A minibinder against a fluoroacetyl-CoA-specific thioesterase-like protein

The starting design is a 90-residue minibinder that lays its β-sheet across a helix, an adjoining loop and a strand of its target, a fluoroacetyl-CoA-specific thioesterase-like domain-containing protein from the Nitrospinae/Tectomicrobia group. All structures and binding outcomes here are computed predictions, not measurements.

Target sequence, possibly one domain of the protein: MGIEDIPGGAEGAYTVTVAEEHVPPHLRGTNAEVVSTPDLVRFMELACFGAIEPYLAPDFTSVGTVVHLKHLAGTPTGMRLEARARLVERDRRRFVFEAEIFDEEEKVAEGRHERFAVPRERSNEKLAGKIAKVRGRA

Starting binder: GAEVTVRAHLHEDGALVMNAMIRPSRMIKIALEGPRRPITRADVARQAEIARRALAAGDTESLARQSRDFPTLTIIDYRTGETRRRELPQ

Folding the sequences together gives this model.
Amino acid sequence: MGIEDIPGGAEGAYTVTVAEEHVPPHLRGTNAEVVSTPDLVRFMELACFGAIEPYLAPDFTSVGTVVHLKHLAGTPTGMRLEARARLVERDRRRFVFEAEIFDEEEKVAEGRHERFAVPRERSNEKLAGKIAKVRGRA
Amino acid sequence: GAEVTVRAHLHEDGALVMNAMIRPSRMIKIALEGPRRPITRADVARQAEIARRALAAGDTESLARQSRDFPTLTIIDYRTGETRRRELPQ
Repeated sequence: MGIEDIPGGAEGAYTVTVAEEHVPPHLRGTNAEVVSTPDLVRFMELACFGAIEPYLAPDFTSVGTVVHLKHLAGTPTGMRLEARARLVERDRRRFVFEAEIFDEEEKVAEGRHERFAVPRERSNEKLAGKIAKVRGRA
Repeated sequence: GAEVTVRAHLHEDGALVMNAMIRPSRMIKIALEGPRRPITRADVARQAEIARRALAAGDTESLARQSRDFPTLTIIDYRTGETRRRELPQ
């Protein structure tokens, strides 16, 4: 099956220091250089990914399917963020997470994320078809 | 070196799967398969520390040398998409 019993409440975390690359272009060079909402989504996803990846067999991975995130506060460049994820529901190959992101002062985001466990080779067949279509264009 | 954290799980078939985060954002999966002997909880902890140190030093040969309980080592680098599979001698 490729998927072991995963402990209830399996946890993951992702830590990053906000850098210029995380600032939305329209805020760069202003006095309000803060991390973008899309980057917070990415950090949440990485924390959720890490929560279950060790429990997936070597030939399995997970892909994101649902993202919901509230961006509650801004975090400036130079400040550290920590995304924290906890598995709250599993239905066969579907995994549901609750997540929070903290900077050094406060909670700055909270969200819910869903991932689906897939074998690496199966998903490659569909993608290969799309790649062939793109590469065959004149 | 680099700051690295590792999470490890021993599967029922004996595979030891580890997910490593190399700060700031690089994720690496390490799978050790086909153990030559039963793997204890202490072995899991030791192997996770070996992985942490090897990745912090950027030295995957050290990881391979210290993983001889398993004939197969797979490293998947999620930044590059590269997968490297190696057979390890006893």

Binder His9, His11, Val17 and Asn19 gather around target Pro54, near the end of the helix. Binder Lys29 and Tyr78 make polar contacts with target Glu53, while binder Met27 covers target Leu46 and Phe49. To one side, binder Met21, Pro24 and Ser25 meet the target strand at Tyr14.

Each step makes substitutions in the best binder so far, called the baseline, and is compared with it. Only improvements are carried forward.

1. What happens on changing Pro24 to Gly, in a loop whose backbone hydrogen-bonds to target Tyr14? Result: The modelled interaction gets stronger, and Gly24 joins the baseline. It makes a backbone-to-backbone hydrogen bond with target Thr15. Glycine has the amide hydrogen and flexibility that proline lacks, which probably lets the loop pair with the target strand.

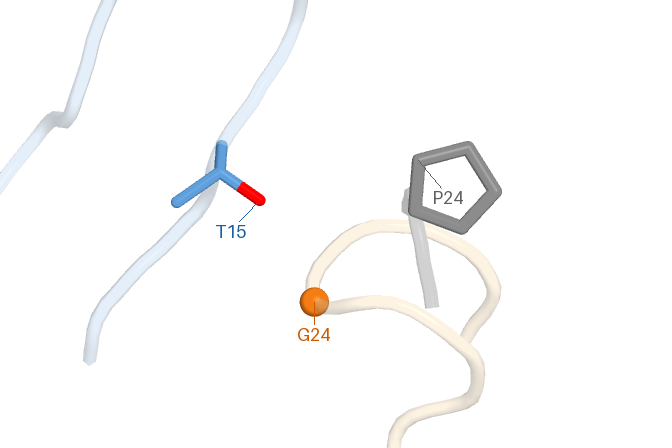
Pro24 to Gly beside target Thr15, with the old binder overlaid on the new pose, the old side chain gray, the new residue orange and the target blue. In every panel, a dashed line is a polar contact in that particular model; the text counts only contacts that most of the models share.

2. How does the binder fare with Glu12 to Val and Gly24 to Ala? Glu12 lies near the like charge of target Glu4, and Gly24 pairs with target Thr15. Result: The combination is computed to be unfavorable. Val12 rests against target Glu4 and forms a backbone hydrogen bond to it, but Ala24 only grazes the strand. Losing the pairing may outweigh any relief from repulsion.

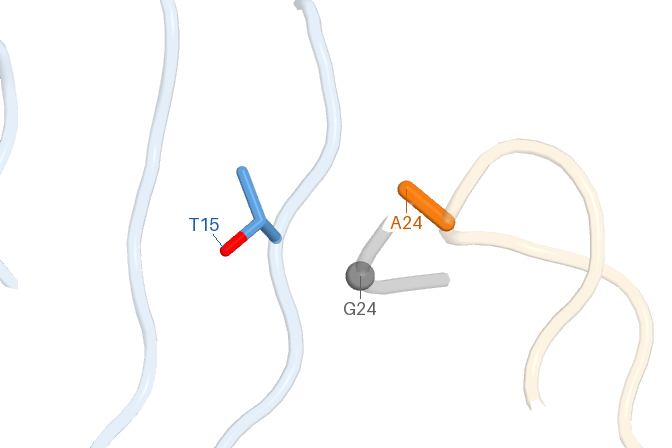
Gly24 to Ala, with target Thr15.

3. What follows from Arg7 to Phe with Ala15 to Gly? Both sit in strands, where Arg7 hydrogen-bonds to the backbone of target Glu11 and Ala15 touches target Pro58. Result: The design is less likely to bind, by the model. Phe7 merely brushes target Pro54, and Gly15 hardly reaches target Met1. Each substitution gives up a contact, so either could be responsible.

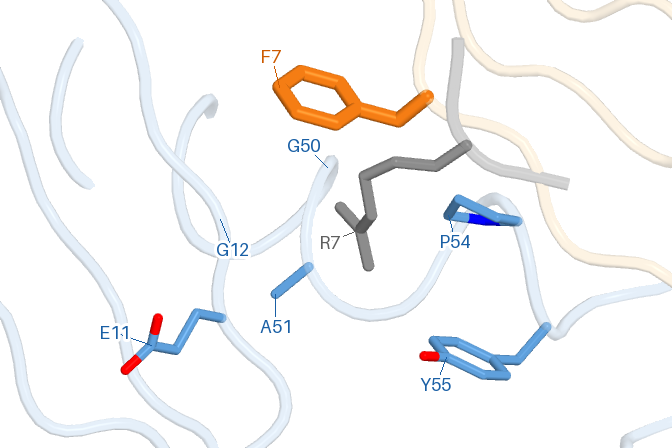
Arg7 to Phe, with target Glu11, Gly50, Ala51 and Pro54.

4. What do Met21 to Gln and Ala51 to Val do together? Met21, on the second strand, now only skims target Ala13, and Ala51, in the binder's helix, has no lasting target contact. Result: The modelled interaction gets much stronger, and both enter the baseline. Gln21 hydrogen-bonds to the backbone of target Ala13, while Val51 stays out of contact. An amide suits exposed strand backbone, making Gln21 the likelier contributor, though the two are not separated.

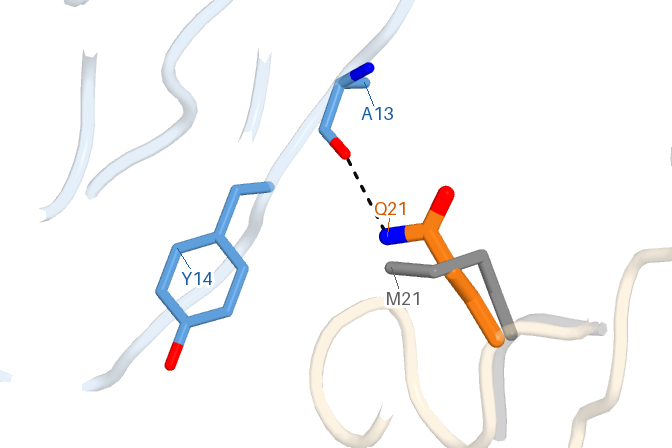
Met21 to Gln, with target Ala13 and Tyr14.

5. What is the effect of His9 to Asn with Ser67 to Phe? His9, on the first strand, lies against target Pro54 and Tyr55, and Ser67 is in a loop outside the interface. Result: Predicted binding is about the same, so the baseline stands. Asn9 touches the same residues and Phe67 finds no partner, which may explain the indifference.

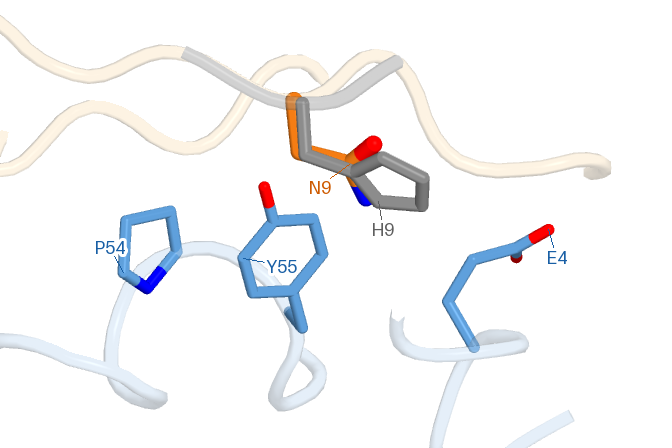
His9 to Asn, with target Glu4, Pro54 and Tyr55.

6. What comes of Asn19 to Phe with Gln21 to Met? Asn19, on the second strand, hydrogen-bonds to the backbone of target Gly50 and touches target Glu53 and Pro54. Gln21 bonds to target Ala13. Result: The modelled interaction gets weaker. Phe19 spreads along the target helix to Phe49, but both positions lose their hydrogen bonds. The added nonpolar contact apparently does not make up for them.

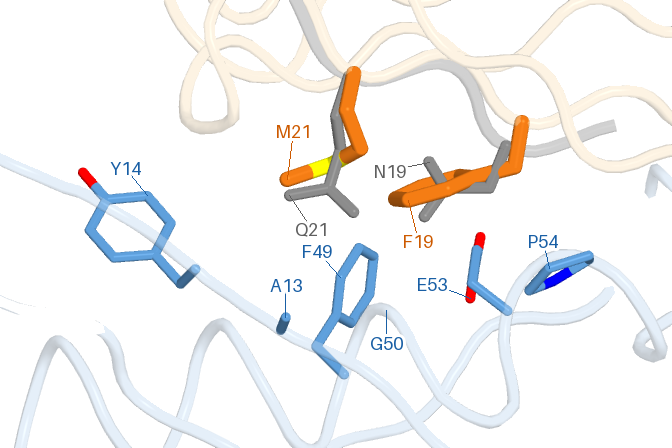
Asn19 to Phe and Gln21 to Met, with target Ala13, Phe49, Gly50 and Pro54.

7. How does the charge reversal Arg23 to Asp play out, at a loop position that scarcely touches target Thr15? Result: It is computed to be unfavorable. Asp23 is just as loosely engaged, so its direct contacts do not explain the outcome. A longer-range cost of adding negative charge near an acidic target is possible.

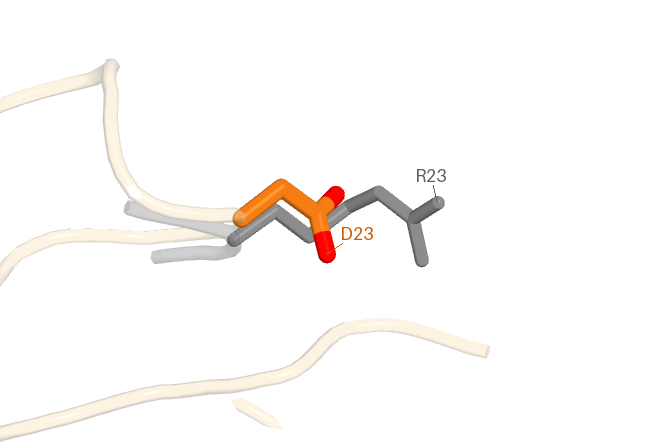
Arg23 to Asp, with no target residue near enough to be drawn.

8. What about Gly24 to Arg, at the residue paired with the backbone of target Thr15? Result: By the model, this binder is far less likely to bind. Arg24 leans on target Thr15, but the backbone hydrogen bond is gone, as with alanine. This single substitution suggests that a side chain here interferes with the loop shape needed for pairing.

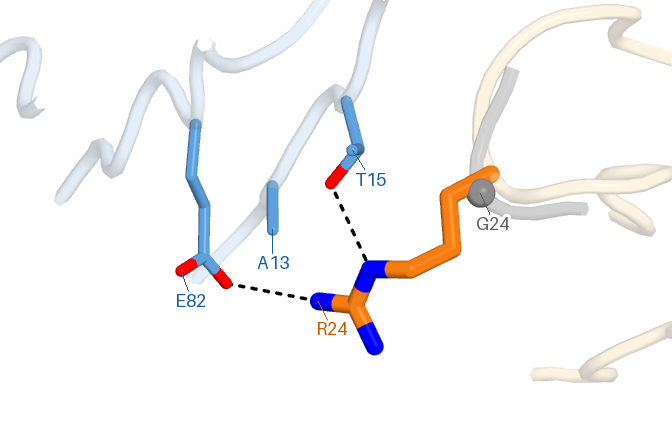
Gly24 to Arg, with target Ala13, Thr15 and Glu82.

9. How do Arg7 to Val, His11 to Arg and Arg23 to His combine? Arg7 bonds to the backbone of target Glu11, and Arg23 grazes target Thr15. His11, on the first strand, bonds to the backbone of target Pro54 and nestles against target Tyr55 and Leu56. Result: The modelled interaction gets much weaker. Val7 touches target Pro54, Arg11 forms a salt bridge with target Asp5 and bonds to the backbone of target Tyr55, and His23 meets target Thr15, Val16 and Arg80. These gains seem not to replace the original hydrogen bonds of binder positions 7 and 11.

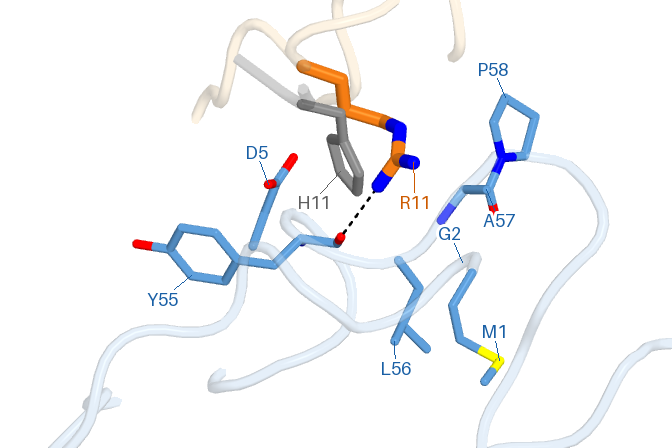
His11 to Arg, with target Asp5, Tyr55, Leu56 and Ala57.

10. What happens with His9 to Asn, Asn19 to Leu and Arg46 to Glu? His9 touches target Pro54 and Tyr55, Asn19 bonds to target Gly50 beside target Glu53 and Pro54, and Arg46 sits in the binder's helix, off the interface. Result: The design is more likely to bind, by the model, and all three join the baseline. Leu19 trades the hydrogen bond for nonpolar contact with target Gly50 and Pro54, Asn9 keeps the old contacts, and Glu46 makes no steady ones. Leucine plausibly fits the space over the target's glycine, but its contribution is not isolated.

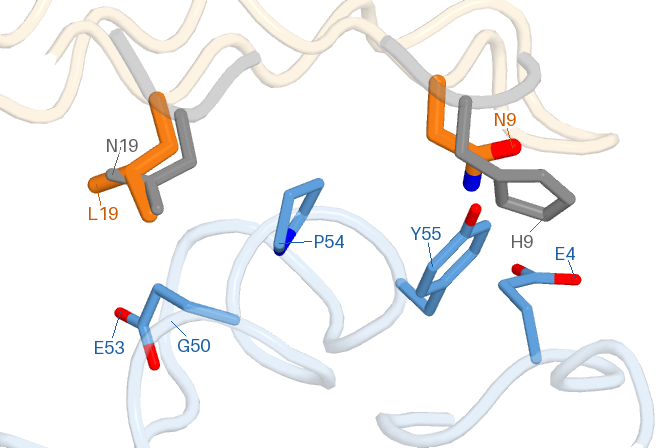
Asn19 to Leu and His9 to Asn, with target Gly50, Glu53, Pro54 and Tyr55.

11. What does Ser25 to Val do on the third strand, where serine both touches and hydrogen-bonds to target Tyr14? Result: The substitution is computed to be strongly unfavorable. Val25 still touches the tyrosine but has no hydroxyl, and the bond disappears. The site probably needs a small polar group, and valine's branching may also crowd it.

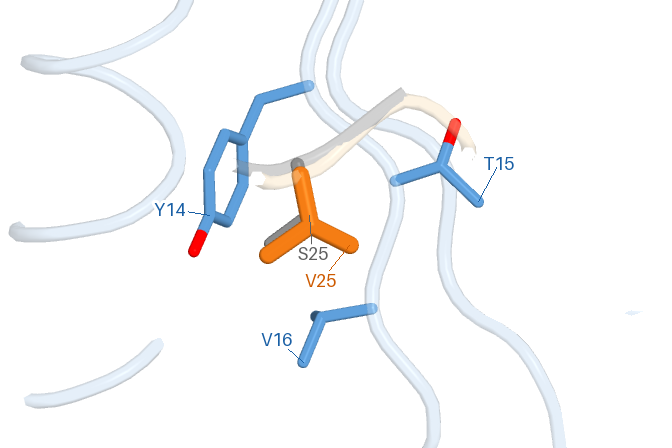
Ser25 to Val, with target Tyr14, Thr15 and Val16.

12. What follows from His11 to Met, Gly24 to Thr and Tyr78 to His? His11 now bonds to the backbone of target Pro54 and Leu56, and Gly24 pairs with target Thr15. Tyr78, in a loop, touches target Phe49 and hydrogen-bonds to target Glu53. Result: Binding becomes far less likely, by the model. Met11 touches only target Ala57, Thr24 shifts to target Tyr14 and Val16, and His78 keeps target Phe49 but loses the bond to the glutamate. Separate polar anchors are disturbed at once, and any of them could matter.

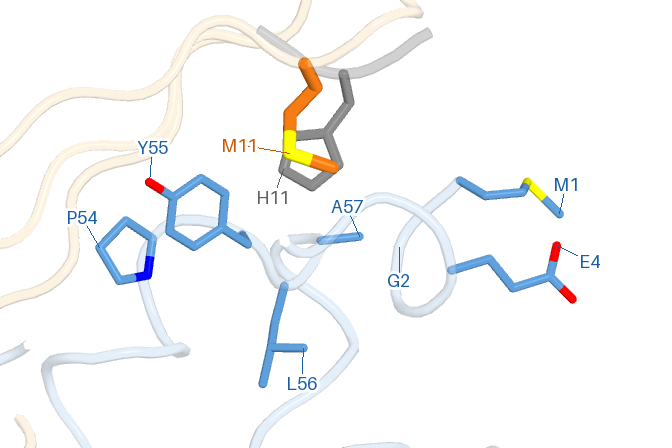
His11 to Met, with target Pro54, Tyr55, Leu56 and Ala57.

13. How does the design respond to His11 to Thr, Glu12 to Pro and Thr83 to Val? His11 holds the end of the target helix, Glu12 lies near target Glu4, and Thr83, on the fifth strand, has no steady contact. Result: The modelled interaction weakens sharply. Thr11 loses its hold on the target, Pro12 meets target Asp5, and Val83 brushes target Arg120. Threonine may be too short, and the neighboring proline may reshape the loop.

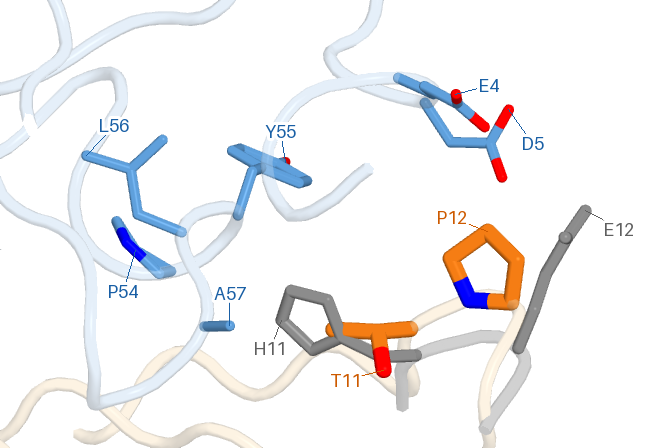
His11 to Thr and Glu12 to Pro, with target Glu4, Asp5, Pro54 and Leu56.

14. What comes of Ala15 to Ser, where the alanine rests on target Pro58? Result: The substitution is computed to be roughly neutral and is not kept. Ser15 rests on the same proline, suggesting that either small side chain serves.

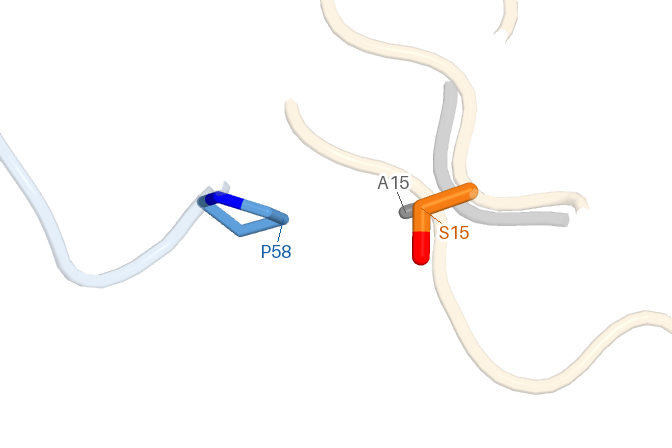
Ala15 to Ser, with target Pro58.

15. What do Asn9 to Arg, Gly24 to Asp and Arg41 to Glu do together? Asn9 touches target Pro54 and Tyr55, Gly24 pairs with target Thr15, and Arg41, in the binder's helix, has no regular partner. Result: The set is computed to be highly unfavorable. Arg9 keeps the old contacts and Glu41 stays unengaged. Asp24 bonds to target Thr17, while binder Gln21 switches from target Ala13 to Thr15. This shift along the strand is a plausible cause, though not an isolated one.

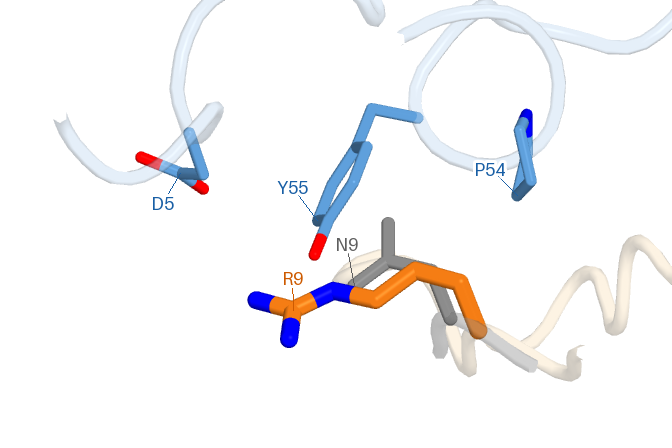
Asn9 to Arg, with target Asp5, Pro54 and Tyr55.

16. What is the effect of Glu33 to Gln, on the third strand against target Pro58? Result: The modelled interaction is essentially unchanged, and the baseline keeps Glu33. Gln33 makes the same contact, so the charge here appears to matter little.

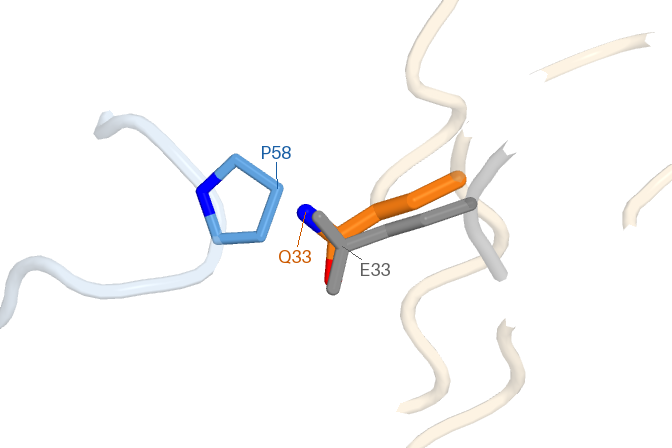
Glu33 to Gln, with target Pro58.

17. What about His11 to Leu? The histidine lies against target Glu4, Tyr55 and Leu56 and bonds to the backbone of target Pro54 and Leu56. Result: The model makes this design less likely to bind. Leu11 touches target Tyr55 and Ala57, but its side chain cannot hydrogen-bond, and binder Asn9 and Ala15 slip off the target's prolines. Histidine's polar ring probably helps seat this part of the sheet.

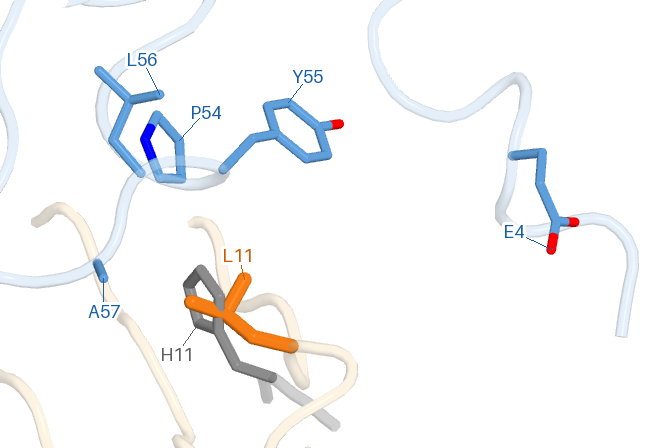
His11 to Leu, with target Glu4, Pro54, Tyr55, Leu56 and Ala57.

18. How do Asp13 to Tyr, Val17 to Ala and Leu19 to Trp combine? Asp13 sits in a loop near target Glu4, Val17 spans target Pro54 and Pro58, and Leu19 covers target Gly50 and Pro54. Result: The modelled interaction gets far weaker. Trp19 extends to target Phe49 and Glu53, but Tyr13 and Ala17 make only glancing contact, and binder Arg7 and Asn9 leave target Pro54. The large ring may prop the sheet away while alanine leaves a gap.

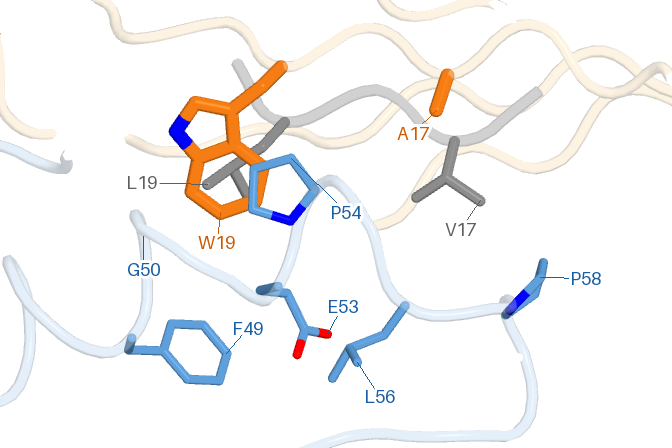
Leu19 to Trp and Val17 to Ala, with target Phe49, Gly50, Pro54 and Pro58.

19. What happens on changing Gln21 to Arg, where the glutamine bonds to the backbone of target Ala13? Result: The substitution is computed to be unfavorable. Arg21 keeps that bond and lies against the alanine, but binder Ser25 loses its hydrogen bond to target Tyr14. Reaching the backbone is evidently not enough, and the longer, charged side chain may unsettle its neighbor.

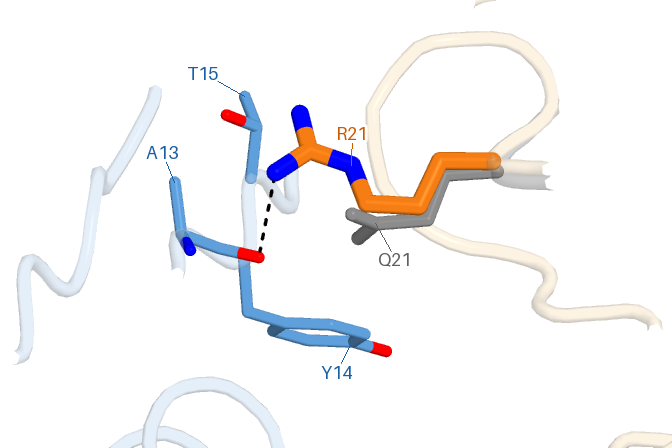
Gln21 to Arg, with target Ala13, Tyr14 and Thr15.

The best design is the baseline from step 10, carrying His9 to Asn, Asn19 to Leu, Met21 to Gln, Pro24 to Gly, Arg46 to Glu and Ala51 to Val. By the model it is far more likely to bind than the starting design, and its interface is predicted with confidence.

Final binder: GAEVTVRANLHEDGALVMLAQIRGSRMIKIALEGPRRPITRADVAEQAEIVRRALAAGDTESLARQSRDFPTLTIIDYRTGETRRRELPQ

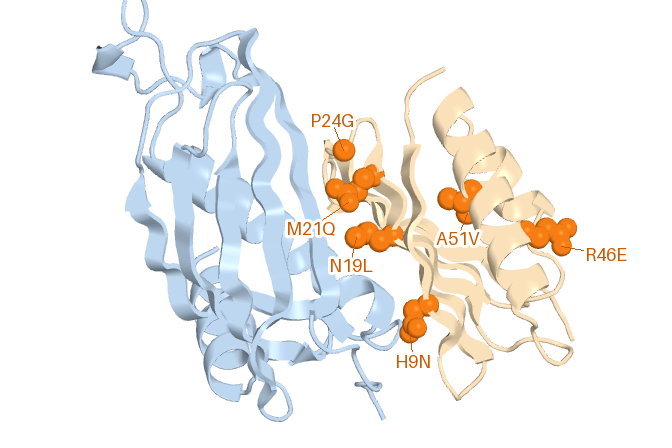
The whole final complex, with the target pale blue, the binder pale orange and the side chains that differ from the start as orange spheres.

Along the target strand from Ala13 to Thr15, the predictions favor well-placed hydrogen bonds from binder Gln21, Gly24 and Ser25. Single substitutions support each choice. Where the target helix ends, they favor binder His11, which combines close contact with hydrogen bonds to the backbone.

Over target Gly50, Pro54 and Pro58, the favored design uses medium-sized nonpolar side chains, binder Val17 and Leu19, with binder Arg7 bonding to nearby backbone, although this evidence comes from combined substitutions. It also retains binder Met27 on target Leu46 and Phe49, and binder Lys29 and Tyr78 around target Glu53, none of them tested alone. Binder positions 9, 15 and 33 appear to tolerate conservative changes.

On the binder, the predictions argue against a side chain at position 24, valine in place of the hydroxyl-bearing serine at 25, arginine at 21, aspartate at 23, replacing His11 and, less certainly, a large aromatic ring at 19. They favor adding contact only where the hydrogen bonds to the target's strand and helix end survive.